Designing a Minibinder Against a Virion Structural Protein

The target was a virion structural protein.

Target sequence: MAEFSNYLENAIVNAVLRNTSYTSPTTVYVGLYTTDPTDADSGTEVSGGSYARVSVAFDAPSNGVTQNTSDLTFPTATASWGTVTHIALHDASSGGNMLFHTPLDTSKAIDSGDIFKITSGNLTVTLA

Starting binder sequence: HNYASANGDDDPDGGQRVRFVFSKRHTLMFILLGMAQAIPKAKKDPVAHRKLEAEMDKDLAKYPNEPAFRAAVYHLKARLN

The predicted pose of the binder on its target:
Amino acid sequence: MAEFSNYLENAIVNAVLRNTSYTSPTTVYVGLYTTDPTDADSGTEVSGGSYARVSVAFDAPSNGVTQNTSDLTFPTATASWGTVTHIALHDASSGGNMLFHTPLDTSKAIDSGDIFKITSGNLTVTLA
Amino acid sequence: HNYASANGDDDPDGGQRVRFVFSKRHTLMFILLGMAQAIPKAKKDPVAHRKLEAEMDKDLAKYPNEPAFRAAVYHLKARLN
């Protein structure tokens, strides 16, 4: 089950109840975590080993569902990234704000020389 | 599809899918955000105004048993009008 960050929840409350506009990010980025980020973004995001977040573009939604338009290929790891247990979407390539997060269905160990890849259509977002 | 393979270790049937599946509560928060962001244009454009009110009425009908959501939509309707 996906969860909002505290940042996004506050942004929505501000936009809905306090008439304070929220600016949608121009580009959304995928980040990998080795521990639960929590709603406060207090987990451990991968760092080092040539790790960088990857931008993602989404298809136009249909019936509350969208998915990544193209393959998402992370840089080749040059050191162990650990075991990725969670994934999140961010509003910046580094720093910035986490928007929402979800556990992976199956955790994935990423060792030196490995490439973490999500092929087109395999990162989905579903609103009930 | 491939997860964490540097040498082309490709297992399309055993691979990882990433699924952000939101609860009804979070879905409703996204809907409210979209309504709130549509208000400035809807106040200036009668066509957008009617469209936004129609969408609000549709969502109120879809979620009759969600009092917090419904209260927030009525708050936004008042701001719109």

All structures and all effects of the edits on binding were computed predictions, not measurements.

Trial 1 made the edit Q16->W in a loop of the starting binder, the initial reference, where glutamine only grazed target L104 and T106. The takeaway was that predicted binding held steady, so the edit was not kept. Tryptophan lay against target L104, K108, F116 and I118 and made a backbone hydrogen bond with K117, while binder R19 lost its bond to target T102. The extra contact brought no evident gain.

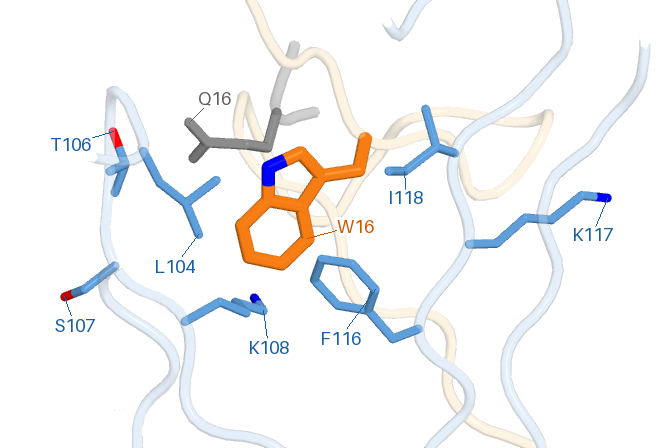
Q16->W near target L104, K108, F116 and I118, with the old side chain gray, the new one orange and target residues blue. These views use one predicted model apiece and draw its polar contacts as dashes; a bond that most other predictions lack is treated as absent in the text.

Trial 2 introduced K24->L in the binder's first helix, where lysine had no lasting contact with the target. Carrying this edit, the binder was predicted to bind better, and it became the reference. Leucine just brushed target A128, and binder R19 lost its hydrogen bond to target T102. These contacts did not explain the gain.

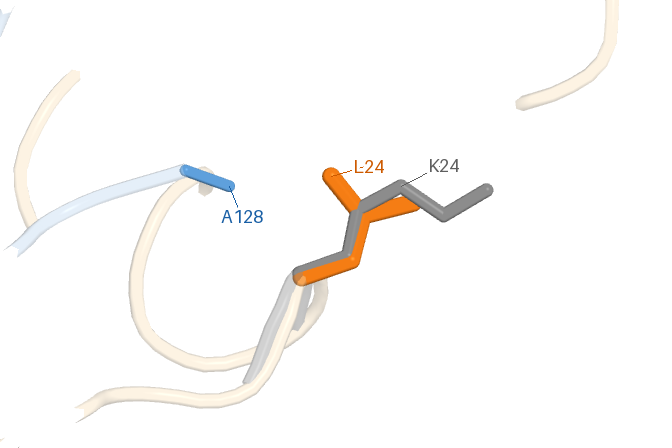
K24->L beside target A128.

Trial 3 tested A72->R in the binder's third helix, where alanine lightly touched target V16. With arginine present, the modelled hold on the target loosened, and alanine stayed. Arginine pressed against V16, but binder H75 lost contact with target L17. A long, charged side chain may have fitted poorly beside this nonpolar patch.

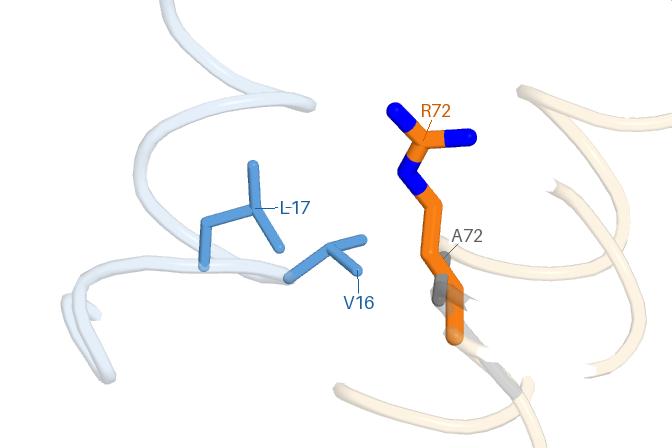
A72->R beside target V16 and L17.

Trial 4 made H26->I in the binder's first helix, where histidine rested against target E3 and F4. The variant was expected to bind far less tightly than the reference and was dropped. Isoleucine kept only the F4 contact. Target E3 instead touched binder F22 and formed a salt bridge with binder R25, while binder Q37 lost a hydrogen bond to target S24. A nonpolar side chain branching close to the backbone probably suited this partly polar site badly.

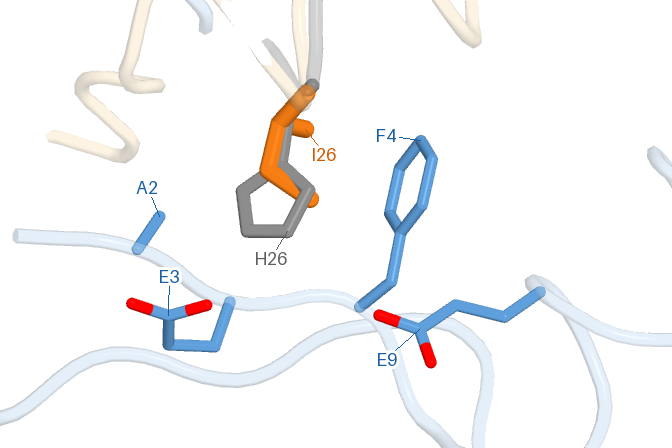
H26->I with target A2, E3, F4 and E9.

Trial 5 placed R79->I in the binder's third helix. Arginine had hydrogen bonded to the backbone of target A15 and to N19, against which it also lay. The predicted result was that binding deteriorated, so arginine remained. Isoleucine made no persistent target contact, and binder H75 lost its contact with target L17. The replacement apparently lacked the reach and polar groups this site called for.

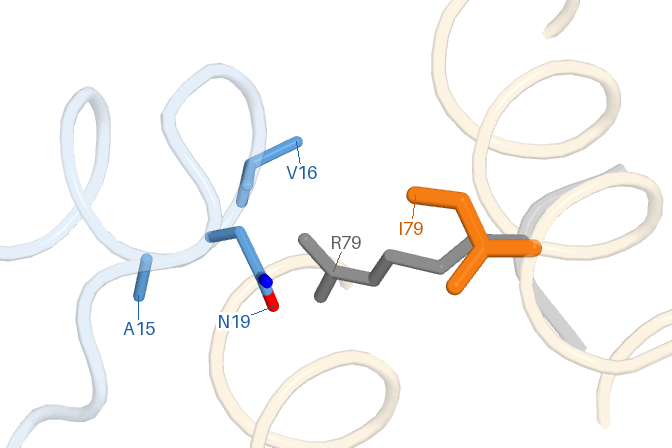
R79->I with target A15, V16 and N19.

Trial 6 tried R79->K, conserving the positive charge of the residue that linked target A15 and N19. With lysine, the binder was impaired in predicted binding, and the reference stood. Lysine kept the N19 hydrogen bond but lost the packing there and the bond to A15. Charge alone therefore seemed insufficient, probably because arginine's broad, flat guanidinium group can engage separate partners while lying against one of them.

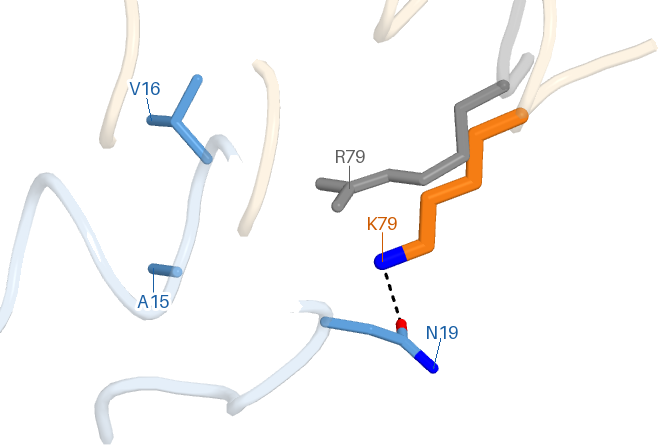
R79->K with target A15, V16 and N19.

Trial 7 made F30->R in the binder's first helix, where phenylalanine sat among target F4, L8, F100 and L127. With this edit present, the computed hold loosened sharply, and it was discarded. The binder could not be placed reliably, so no new contacts could be read. The likely cause was the cost of putting a charge into a hydrophobic cluster.

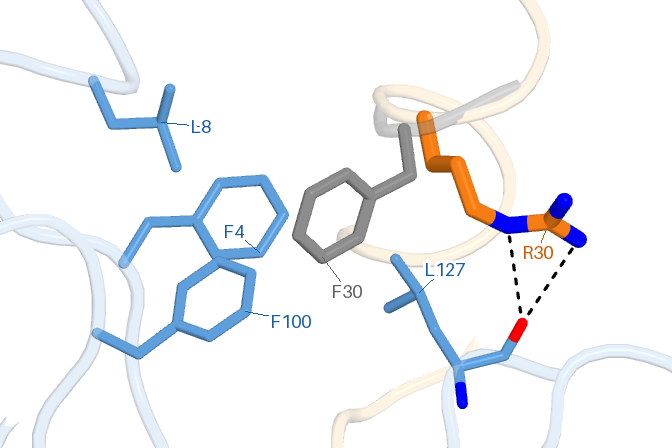
F30->R with target F4, L8, F100 and L127.

Trial 8 introduced L33->F one turn further along that helix, where leucine contacted target I12 and Y22. The variant was expected to bind less tightly than the reference, so leucine stayed. The ring kept both contacts and added target L8 and A15. However, binder R25 and M29 lost their interactions with target E9, and binder Q37 traded its hydrogen bond to target S24 for packing against Y22. The added bulk may have nudged the helix out of its preferred position.

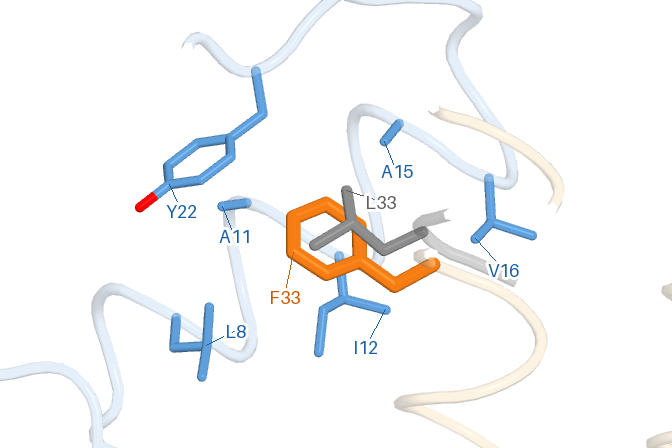
L33->F with target L8, I12, A15 and Y22.

Trial 9 tested Q16->M in the binder's loop. In the current reference, glutamine lay against target K108 and F116 and made a backbone hydrogen bond with K117. The takeaway was no real change in predicted binding, and glutamine was retained. Methionine kept the packing without the backbone bond, suggesting that this bond contributed little.

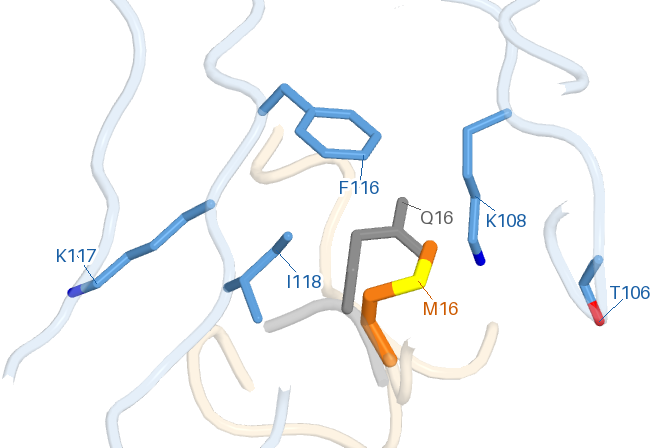
Q16->M with target K108, F116 and K117.

Trial 10 made Y3->P in the loop near the binder's amino terminus, where tyrosine touched target I115 and K117. Carrying proline, the binder was essentially unchanged in modelled binding, and the edit was not adopted. Proline had no consistent target contact, so the tyrosine's packing appeared dispensable.

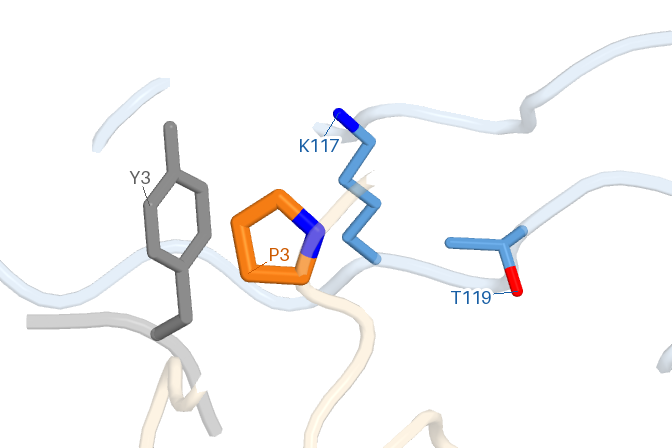
Y3->P near target K117 and T119, with the old binder laid onto the new pose.

Trial 11 repeated Q16->W, now in the binder containing L24, replacing the glutamine that contacted target K108, F116 and K117. With tryptophan present, the predicted grip stayed about the same, and the reference was kept. The ring met target V84, L104, K108 and F116, and the backbone bond with K117 survived. Again, covering more surface from this loop seemed to earn little.

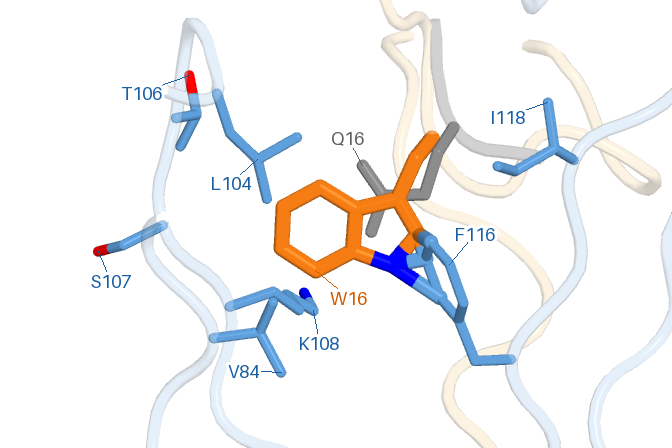
Q16->W with target V84, L104, K108 and F116.

Trial 12 tried H26->V, removing the histidine that lay against target E3 and F4. This variant was expected to bind far more weakly than the reference and was rejected. No dependable bound arrangement emerged. Valine, like isoleucine, branches at the beta carbon, which helices tend to disfavor, and its side chain cannot hydrogen bond. Either property could have contributed.

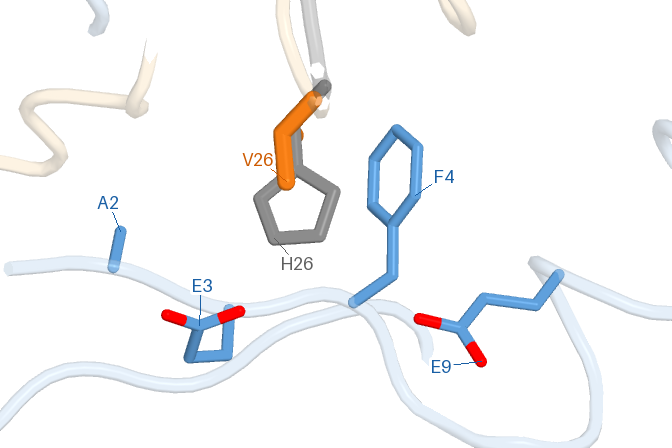
H26->V with target A2, E3, F4 and E9.

Trial 13 made F22->Y in the binder's strand. Phenylalanine had nestled among target A2, F4, F100, V125 and L127, with its backbone paired to T126. The computed result was that binding deteriorated severely, so phenylalanine stayed. The variant's position on the target was uncertain. Since tyrosine adds only a hydroxyl, the pocket probably offered that group too little room or no hydrogen bonding partner.

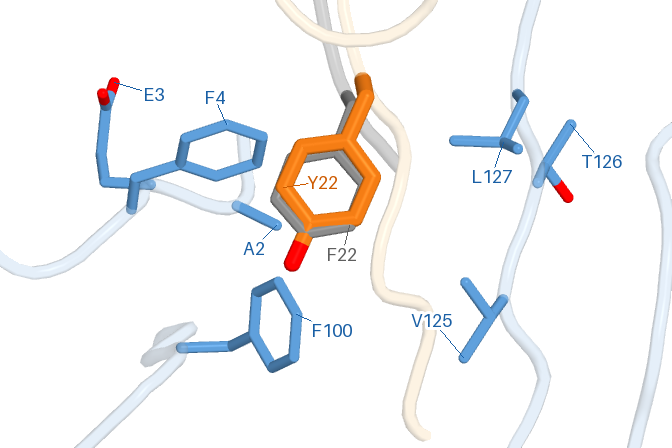
F22->Y with target A2, F4, F100, V125 and L127.

Trial 14 introduced F20->K in the same strand. Phenylalanine had contacted target A2, I87, A88, L89, F100, H101, T102, L123 and V125, and its backbone paired with T124 and T126. Carrying lysine, the binder was greatly impaired in predicted binding, and the edit was dropped. Lysine preserved the pairing and the F100 and V125 contacts, and formed a salt bridge with target E3. The other contacts vanished, and binder V21 and F22 lost theirs with target A2. A salt bridge apparently could not compensate for vacating a largely hydrophobic pocket.

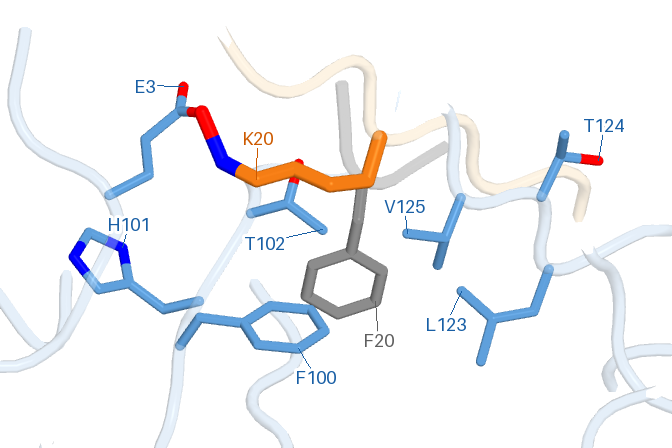
F20->K with target E3, F100, T124 and V125.

Trial 15 tested H26->Q, again replacing the helical histidine beside target E3 and F4. With glutamine present, the modelled hold tightened, and this design became the reference. Glutamine kept the F4 contact and hydrogen bonded to target E3 and the backbone of A2, although binder Q16 lost its backbone bond with target K117. A flexible side chain ending in an amide seemed to satisfy both the nonpolar and polar parts of the site.

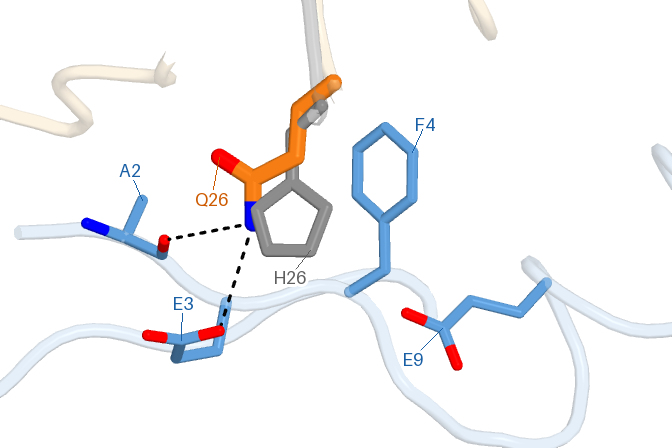
H26->Q with target A2, E3, F4 and E9.

Trial 16 made Q26->Y, exchanging the glutamine that now engaged target A2, E3 and F4. The variant was expected to bind less tightly than the reference, so glutamine remained. Tyrosine lay against E3 and F4, and binder F22 also reached E3, but glutamine's hydrogen bonds were gone. Well-placed polar groups probably mattered more here than aromatic surface.

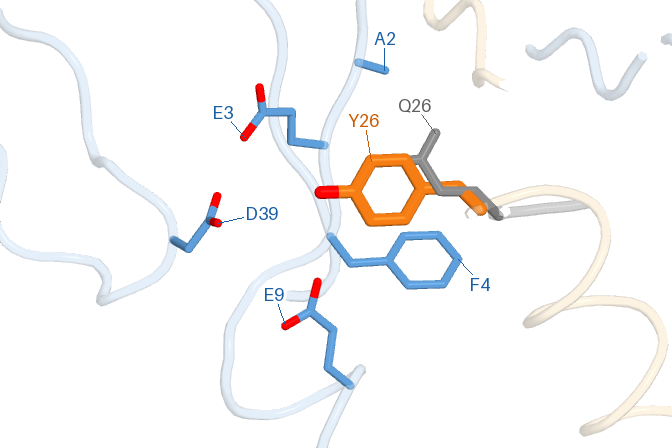
Q26->Y with target A2, E3, F4, E9 and D39.

Trial 17 tried Q16->R in the binder's loop, where glutamine now only skimmed target L104 and N122. The takeaway was that computed binding held steady, and the reference did not change. Arginine hydrogen bonded to the backbone of target T106 and lay against K108, bringing like charges together. These effects may have cancelled, though the other edits here suggested a generally tolerant position.

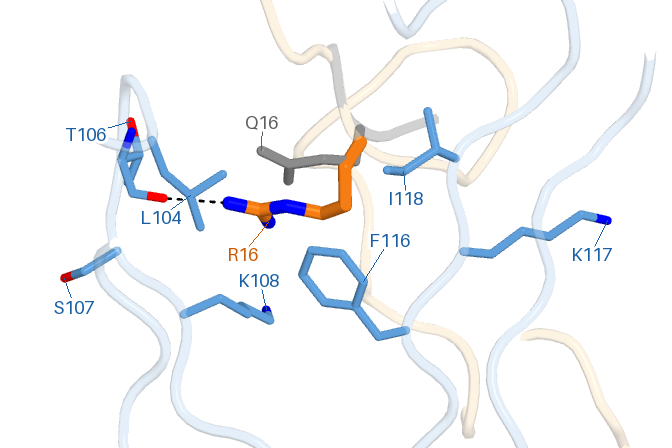
Q16->R with target L104, T106 and K108.

Trial 18 made F30->L in the binder's first helix, where phenylalanine touched target F4, F100 and L127. Carrying leucine, the binder was improved in predicted binding and became the reference. Leucine retained F4 and L127 but not F100. Elsewhere, binder N2 gained a backbone bond with target I115 and binder Y3 met target K117, while binder Q26 lost its bond to target E3 and binder T27 its packing against target A128. A smaller hydrophobic residue may have let the helix settle more comfortably, though these scattered changes left the cause uncertain.

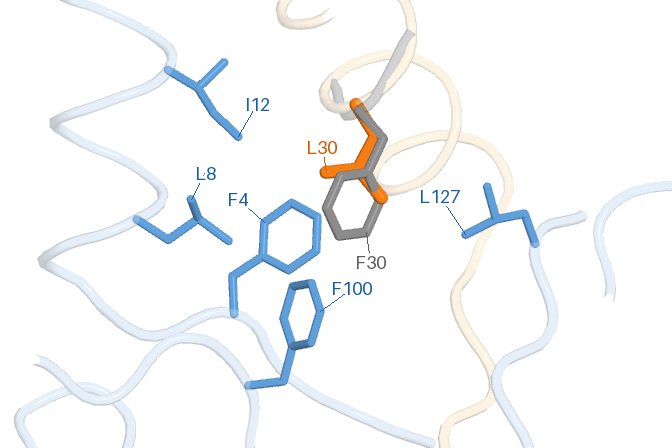
F30->L with target F4, L8, I12, F100 and L127.

The best design overall combined K24->L, H26->Q and F30->L. It was predicted to bind far better than the starting binder, and its interface was modelled with confidence.

Final binder sequence: HNYASANGDDDPDGGQRVRFVFSLRQTLMLILLGMAQAIPKAKKDPVAHRKLEAEMDKDLAKYPNEPAFRAAVYHLKARLN

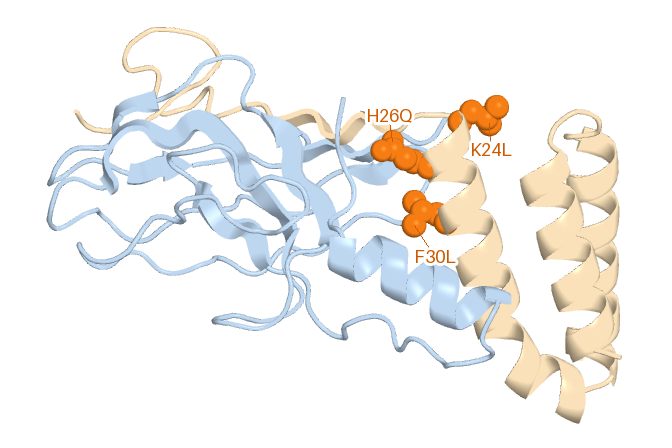
The whole final complex, with the target pale blue, the binder pale orange and the side chains that differ from the start as orange spheres.

The predictions favored a binder strand, V18 to F22, whose backbone paired with target N122, T124, T126 and A2, with phenylalanines at binder positions 20 and 22 filling the hydrophobic surface around target F100 and V125. In the binder's first helix, they favored glutamine at 26 to reach target A2 and F4, leucine at 30 against target F4 and L127, and leucine at 33 against target I12 and Y22. Leucine at 24 helped for reasons the contacts did not reveal. In the third helix, they preferred a small alanine at 72 and an arginine at 79 to hydrogen bond with target A15 and N19.

The changes to avoid, according to the predictions, were positive charge at binder positions 20, 30 and 72, a ring hydroxyl at 22, beta-branched nonpolar residues or tyrosine at 26, a bulky ring at 33, and shorter replacements for arginine at 79. Binder loop positions 3 and 16 tolerated every edit tried without benefit. Predicted binding appeared to depend more on matching side-chain size and polarity in the strand and helices than on adding contacts.